# Mutating an antibody Fv against a PqqD family protein

The target was a PqqD family protein from Lactobacillales: MFELLLDTEFLTFSDQAVLVKEGYIFEINETGEEIIRMIIKGNDIDDIKLYLFEKFNVVDKHELDNDVDNFVEFLLKNELARRVL

The starting Fv, with heavy (HC) and light (LC) chains each numbered sequentially: VH: EVQLVESGPALVKPTQTLTLTCSFSGFSLSTRGIALSWIRQPPGKALEWLALIYFDEDSNYITYSSSLKTRLTISKDTSKSQVVLTMTNMDPVDTATYYCARLVYDKSRNSESFDLWGRGTLVTVSS VL: QPVLTQPPSASGTPGQRVTISCSGSSSNIGYYGVSWYQQVPGTAPKLLIYGDDERPSGVPDRFSGSKSATSASLAISGLQSEDEADYYCAAEDTSLNEYFVFGGGTKLTVL

Backbone model:
Amino acid sequence: MFELLLDTEFLTFSDQAVLVKEGYIFEINETGEEIIRMIIKGNDIDDIKLYLFEKFNVVDKHELDNDVDNFVEFLLKNELARRVL
Amino acid sequence: EVQLVESGPALVKPTQTLTLTCSFSGFSLSTRGIALSWIRQPPGKALEWLALIYFDEDSNYITYSSSLKTRLTISKDTSKSQVVLTMTNMDPVDTATYYCARLVYDKSRNSESFDLWGRGTLVTVSS
Amino acid sequence: QPVLTQPPSASGTPGQRVTISCSGSSSNIGYYGVSWYQQVPGTAPKLLIYGDDERPSGVPDRFSGSKSATSASLAISGLQSEDEADYYCAAEDTSLNEYFVFGGGTKLTVL
């Protein structure tokens, strides 16, 4: 389970989604935006993977799972999110 | 009895700051996927979403209408079961009924909706 | 702010079926679930439909919702005089920095 850190702001500007932390700006793509919104709503990573797999008729589930894992790792490494037990 | 009750001034002068309070009762905010939001409606006009705040014990997520972001601040006081909206530099065009509403998430549909509304409070900005 | 388009008015006679359309885009209705609200004049809005087609407890089954591509529809069958109200659609949006957006509303008149 994950949550955004309090000092991380999620913004959308003319089709560009960003995360802002301490003056740094992190551009995110459409898939990343959906993952962020699902985290905010209280989904865990397995819920997110299942939803994206079904919604977008993904052909390569292994590649999808890796992309989600890499994005979550990006959030954790940049202190944009934390794990919640 | 699940309730949302808005409170604040009925009349404000141009340039003043409006402060509205939403008092909530009868439900828990410890469950993720629940947010409180402010929505306004000018007399005879459409609903306009203003801001929301997700409640979580250790974090919150806040977002504002893009056109009003520089004028809006939303905050929570969980000890008082309240959410507060502040809107700066009021103008006669901001005359509206202001609603507090609960946004709930349905995981099975991955969708959100406003399932509970306060009765609203009319704020008139004098000319 | 509004990105969802509704007809400004609709009408029907008691017992008839009326539909109200809601037109959006791939960033809102095409992406997220649609909800519908009934507002009787002088009162707060009330949730009628969520998740495109689900009814909350207490909403009669003569209210139904549907969605196709970037458009949604609210249908009211067996129209009754108390259905005279304003109706709003709403959805999340990813493209306009408006986390949630409403339609412009439809005034339904029961003749």

Every structure and every gain, loss or tie described here was computed, not measured.

## 1. HC D58S and LC Y31R

HC Asp58 formed a salt bridge with target Arg82 but lay near the like-charged Glu3. LC Tyr31 contacted target Glu34, Lys55 and Phe56. The prediction was essentially no change in binding, so the starting design remained the baseline. Ser58 hydrogen-bonded to target Glu3 and the Leu6 backbone, and Arg31 paired with target Glu30. Losing the Arg82 bridge and HC Ser59's contact with target Leu6 may have offset these gains.

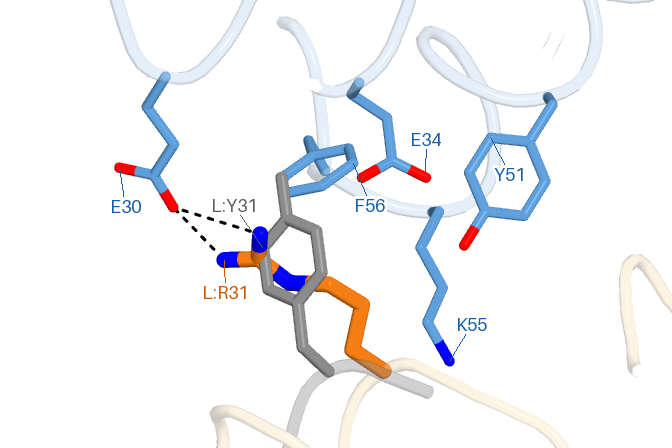
LC Y31R near target Glu30, Glu34 and Lys55, with the old side chain gray, the new orange and target residues blue. In every panel, a dashed line is a polar contact in that particular model; some don't hold up in repeat predictions, and the text doesn't count them.

## 2. HC N110F, LC N97G and LC E98W

HC Asn110 hydrogen-bonded to target Glu34 and Tyr51, LC Asn97 bonded to the target Thr12 backbone, and LC Glu98 had no stable partner. Once these mutations were made, the predicted interaction was strengthened, and this mutant became the baseline.

Phe110 nestled against target Met38, Asp47, Leu50 and Tyr51. Gly97 only grazed the target, while Trp98 bonded to Thr12 through its backbone and lay against Arg37, Ile40 and Lys41. Burying two aromatic rings plausibly outweighed the Arg37 contacts lost by LC Glu92, Asp93 and Tyr99, though this mutant could not apportion the credit.

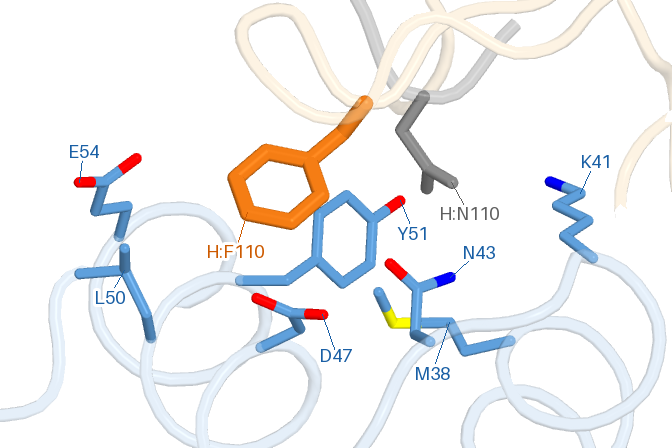
HC N110F beside target Met38, Asp47, Leu50 and Tyr51.

## 3. LC E92M

LC Glu92, in CDR-L3, formed a salt bridge with target Lys41. Upon its mutation, the complex was predicted to form far less readily, and the baseline stood. The mutant could not be placed reliably on the target. Methionine cannot balance lysine's charge, so the bridge was probably an anchor.

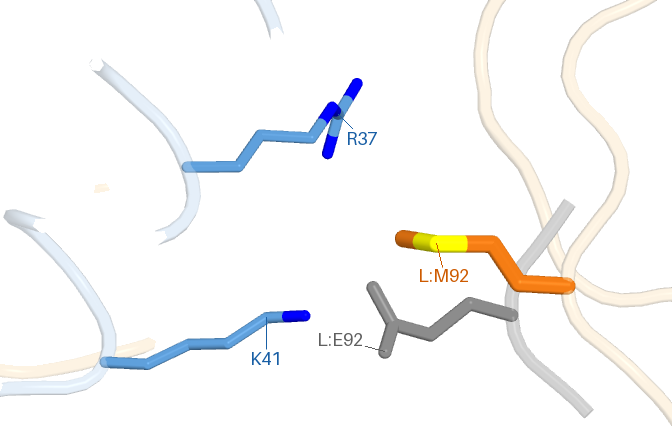
LC E92M with target Arg37 and Lys41.

## 4. HC Y54W and HC S59R

In CDR-H2, Tyr54 rested on target Ile40, and Ser59 brushed target Leu4 and Leu6. It seemed that the pair left predicted affinity lower, and both were dropped. Trp54 lay on target Lys41 instead, Arg59 bonded to the target backbone at Leu6 and Thr8, and HC Tyr61 lost target Phe10. The larger side chains may have disturbed the loop's hydrophobic packing.

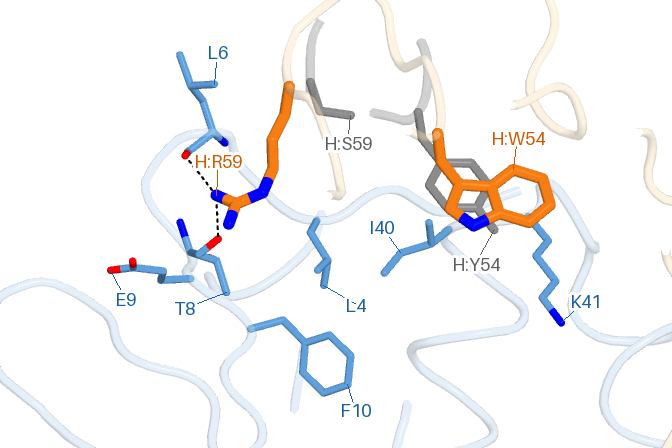
HC S59R and Y54W near target Leu6, Thr8, Ile40 and Lys41.

## 5. LC W98E

LC Trp98 covered target Arg37, Ile40 and Lys41 and bonded to Thr12. After this reversion, the binder was expected to bind more loosely, so tryptophan stayed. Glu98 found no lasting partner, although LC Tyr99 regained target Arg37. This isolated the tryptophan's value: even near basic residues, a ring lying across their long aliphatic stems apparently served better than an unpaired acid.

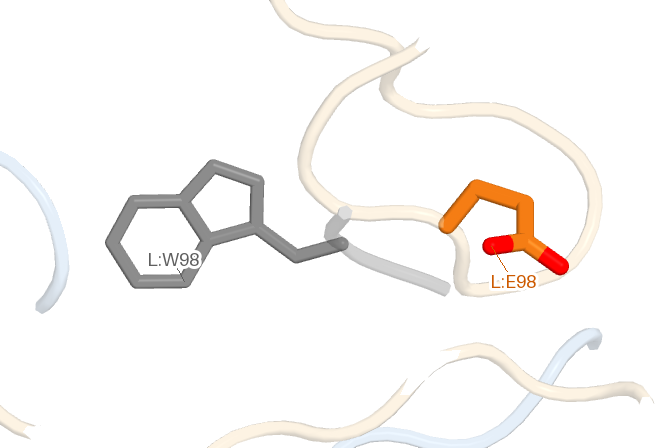
LC W98E, with the old binder laid onto the new pose and no target residue close enough to draw.

## 6. HC D58E, HC F110L and LC Y32A

HC Asp58 sat between target Glu3 and Arg82, HC Phe110 filled the Met38, Asp47, Leu50 and Tyr51 patch, and LC Tyr32 hydrogen-bonded to target Glu34 and Arg37. The result was a worse predicted binder, which was set aside. Glu58 kept both the attraction and the repulsion, Leu110 reached only target Tyr51, and Ala32 lost its hold. The two smaller side chains were the likelier causes.

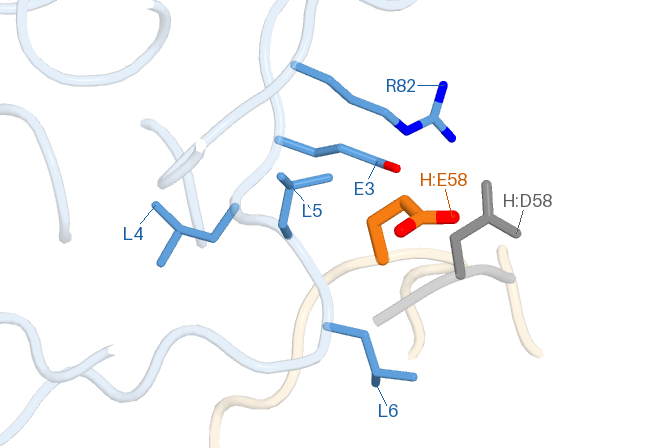
HC D58E with target Glu3, Leu6 and Arg82.

## 7. LC Y31R

LC Tyr31 leaned on target Lys55 and Phe56, with a backbone hydrogen bond to Lys55. Once arginine replaced it, the modelled interaction was strengthened, giving a new baseline. Arg31 formed salt bridges with target Glu30 and Glu34, suggesting that this acidic helix face suited a long cation. In mutant 1, the same mutation had come with HC D58S on a different background and reached only Glu30 of the two acids.

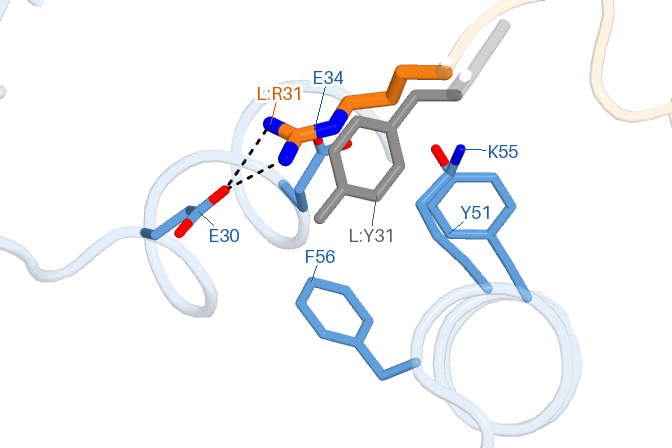
LC Y31R with target Glu30, Glu34, Lys55 and Phe56.

## 8. HC S59L and LC G97Y

HC Ser59 touched target Leu6, and LC Gly97 skimmed target Thr12 and Phe13. Upon these mutations, the complex was predicted to form less readily, and neither was kept. Leu59 met target Leu4 and Ile40, while Tyr97 made no persistent contact. The contacts did not clearly explain the decline, though glycine's flexibility may have helped CDR-L3.

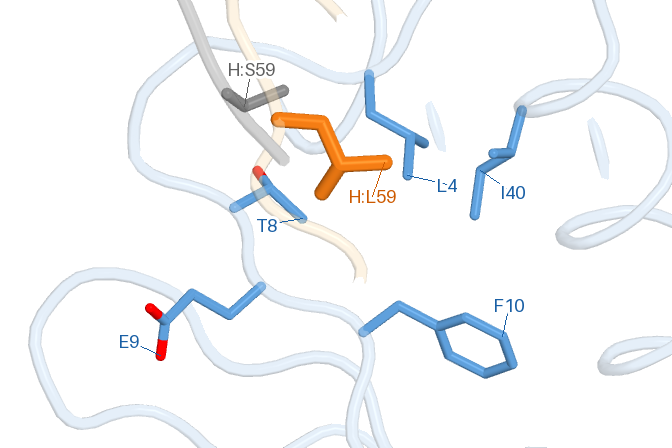
HC S59L near target Leu4 and Ile40, with the old binder laid onto the new pose.

## 9. HC R32W and LC Y32K

HC Arg32 lay on target Met1, Glu3 and Gly42 and hydrogen-bonded to the Phe2 and Ile39 backbones. LC Tyr32 rested on and bonded to target Glu34. These mutations appeared to leave computed affinity far lower, and the baseline held.

Trp32 packed against the target but made neither backbone bond. Lys32 paired with target Glu34 yet approached the like-charged Lys41, while LC Arg31 lost Glu34 and LC Trp98 lost Lys41. The added cation may have competed with existing interactions, but either mutation could have been responsible.

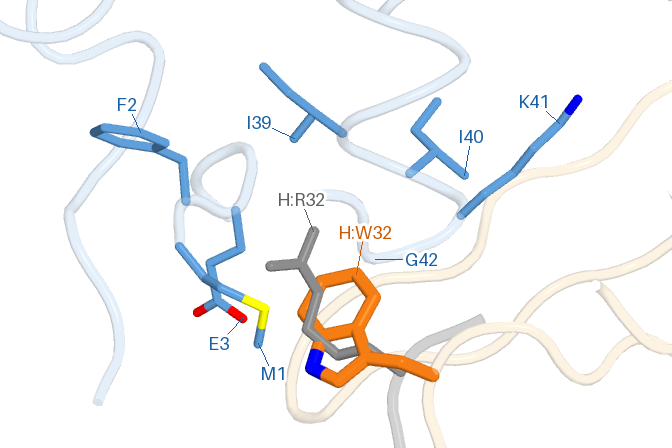
HC R32W among target Met1, Phe2, Glu3, Ile39 and Gly42.

## 10. HC Y105H and LC E92K

HC Tyr105 lay against target Lys41 and hydrogen-bonded to Asn43, and LC Glu92 paired with that same lysine. After both changes, the binder was expected to bind far more loosely and was discarded. No dependable pose emerged. Putting lysine opposite lysine could have sufficed, given mutant 3, so histidine's effect remained unknown.

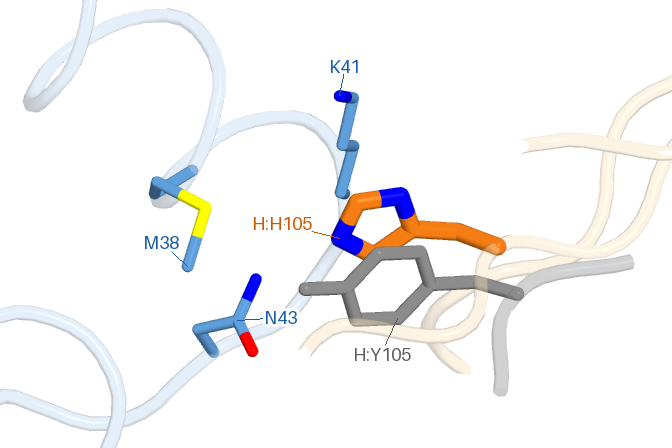
HC Y105H near target Met38, Lys41 and Asn43, with the mutant laid onto the earlier design's pose.

## 11. LC T94I

LC Thr94 made only glancing contact with target Arg37. Isoleucine gave a worse predicted binder, so threonine remained. Ile94 touched target Glu33, and LC Glu92 regained its bridge to target Arg37. These added contacts left the decline unexplained.

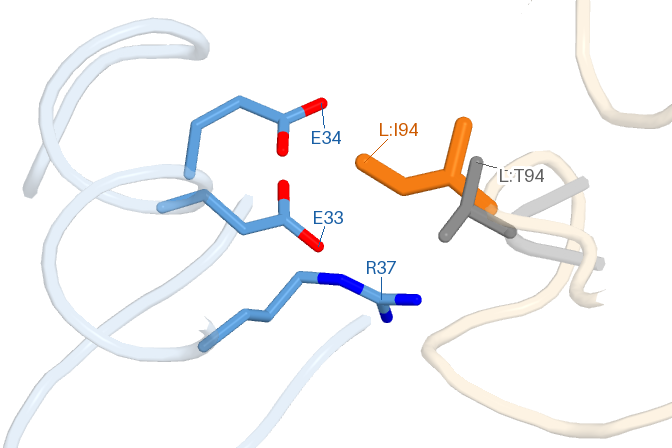
LC T94I near target Glu33, Glu34 and Arg37.

## 12. HC R32T and HC K107V

HC Arg32 reached the target's N-terminus and Ile39 backbone, and HC Lys107 formed a salt bridge with target Asp47. Once both were replaced, the predicted interaction was undermined, and the baseline was retained. Thr32 touched only target Gly42, and Val107 met Asp47 without balancing its charge. Lost reach and lost charge pairing could each have contributed.

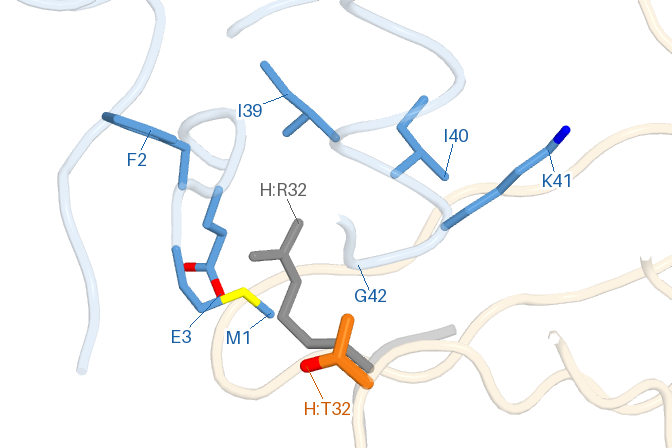
HC R32T with target Met1, Phe2, Ile39 and Gly42.

## 13. LC S95R

LC Ser95 lightly touched target Ser14. Upon this mutation, the complex was computed to form less readily, so serine stayed. Arg95 merely grazed target Asp15, while LC Trp98 lost its packing on target Arg37, Ile40 and Lys41. The bulky cation probably unsettled CDR-L3 without earning a salt bridge.

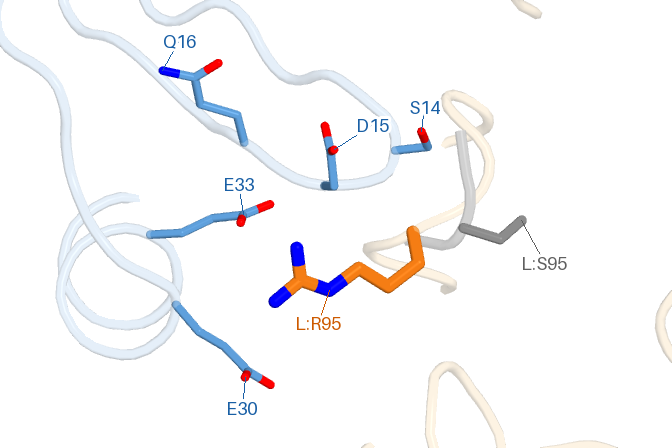
LC S95R near target Ser14, Asp15 and Gln16.

## 14. HC Y105H, LC R31Y and LC S95A

HC Tyr105 engaged target Lys41 and Asn43, LC Arg31 bridged target Glu30 and Glu34, and LC Ser95 brushed target Ser14. Together, the mutations seemed to leave predicted affinity far lower, and none was carried forward.

His105 still touched both partners, and Ala95 behaved much like serine. Tyr31 contacted target Glu34 and Lys55 without either salt bridge, and HC Phe110 lost target Leu50. Mutant 7 suggested that removing Arg31 explained part of the drop, but the other two mutations were not cleared.

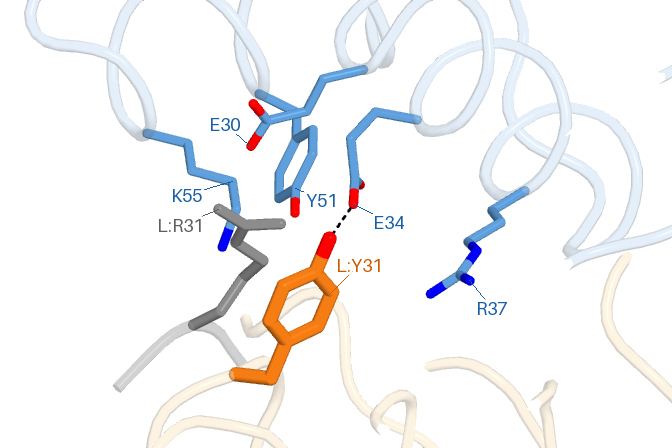
LC R31Y with target Glu30, Glu34 and Lys55.

## 15. HC D56S and HC D58S

HC Asp56 lay near target Glu3, a like charge, and HC Asp58 paired with target Arg82. After both became serine, the binder was expected to bind more tightly and became the baseline.

Both serines hydrogen-bonded to target Glu3, and Ser58 also bonded to Arg82 and, backbone to backbone, Leu6. Replacing repulsion with hydrogen bonds probably outweighed losing the salt bridge and HC Arg32's contacts with target Glu3 and Ile39. Neither serine was tested alone.

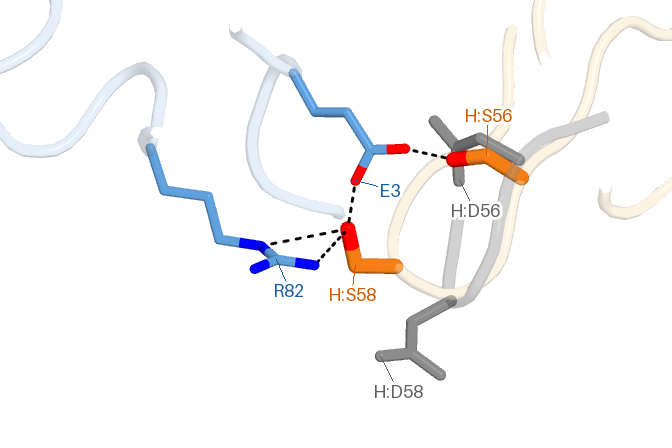
HC D58S and D56S with target Glu3 and Arg82.

## What the predictions favor

Mutant 15 was the best design, carrying HC D56S, D58S and N110F with LC Y31R, N97G and E98W. Its predicted binding was far better than the starting design's, with moderate confidence in the interface.

Its sequence: VH: EVQLVESGPALVKPTQTLTLTCSFSGFSLSTRGIALSWIRQPPGKALEWLALIYFSESSNYITYSSSLKTRLTISKDTSKSQVVLTMTNMDPVDTATYYCARLVYDKSRFSESFDLWGRGTLVTVSS VL: QPVLTQPPSASGTPGQRVTISCSGSSSNIGRYGVSWYQQVPGTAPKLLIYGDDERPSGVPDRFSGSKSATSASLAISGLQSEDEADYYCAAEDTSLGWYFVFGGGTKLTVL

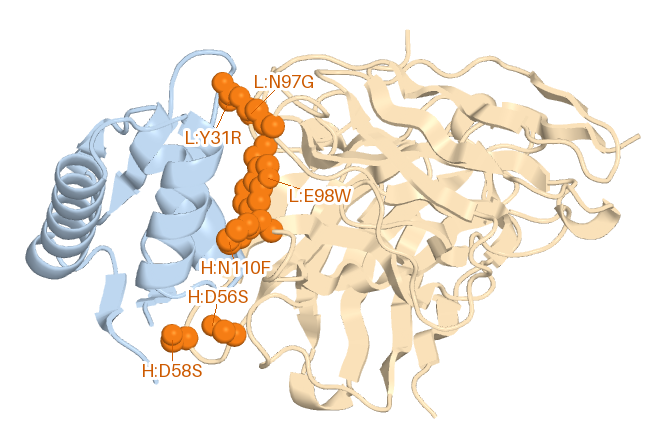
The final complex, with the target pale blue, the binder pale orange and side chains differing from the start as orange spheres.

The predictions favored surrounding target Lys41 with acids and aromatic rings. Single mutations supported glutamate at LC 92 and tryptophan at LC 98, while HC Glu112 and Tyr105 completed the cluster. They also supported arginine at LC 31, whose bridge to target Glu30 persisted in the final model.

Combined mutations gave less direct support for phenylalanine at HC 110 against target Met38, Leu50 and Tyr51, and for small, neutral hydrogen bonders at HC 56 and 58 facing target Glu3. They likewise favored keeping HC Arg32 at the target's N-terminus, HC Tyr54 on target Ile40, HC Lys107 opposite target Asp47 and LC Tyr32 on target Glu34.

The models argued against losing the acid at LC 92, adding cations near target Lys41 and crowding target Glu3 with acids. Extra bulk at HC 59 or LC 94, 95 and 97 also appeared only in mutants with weaker predicted binding, even when it added contacts.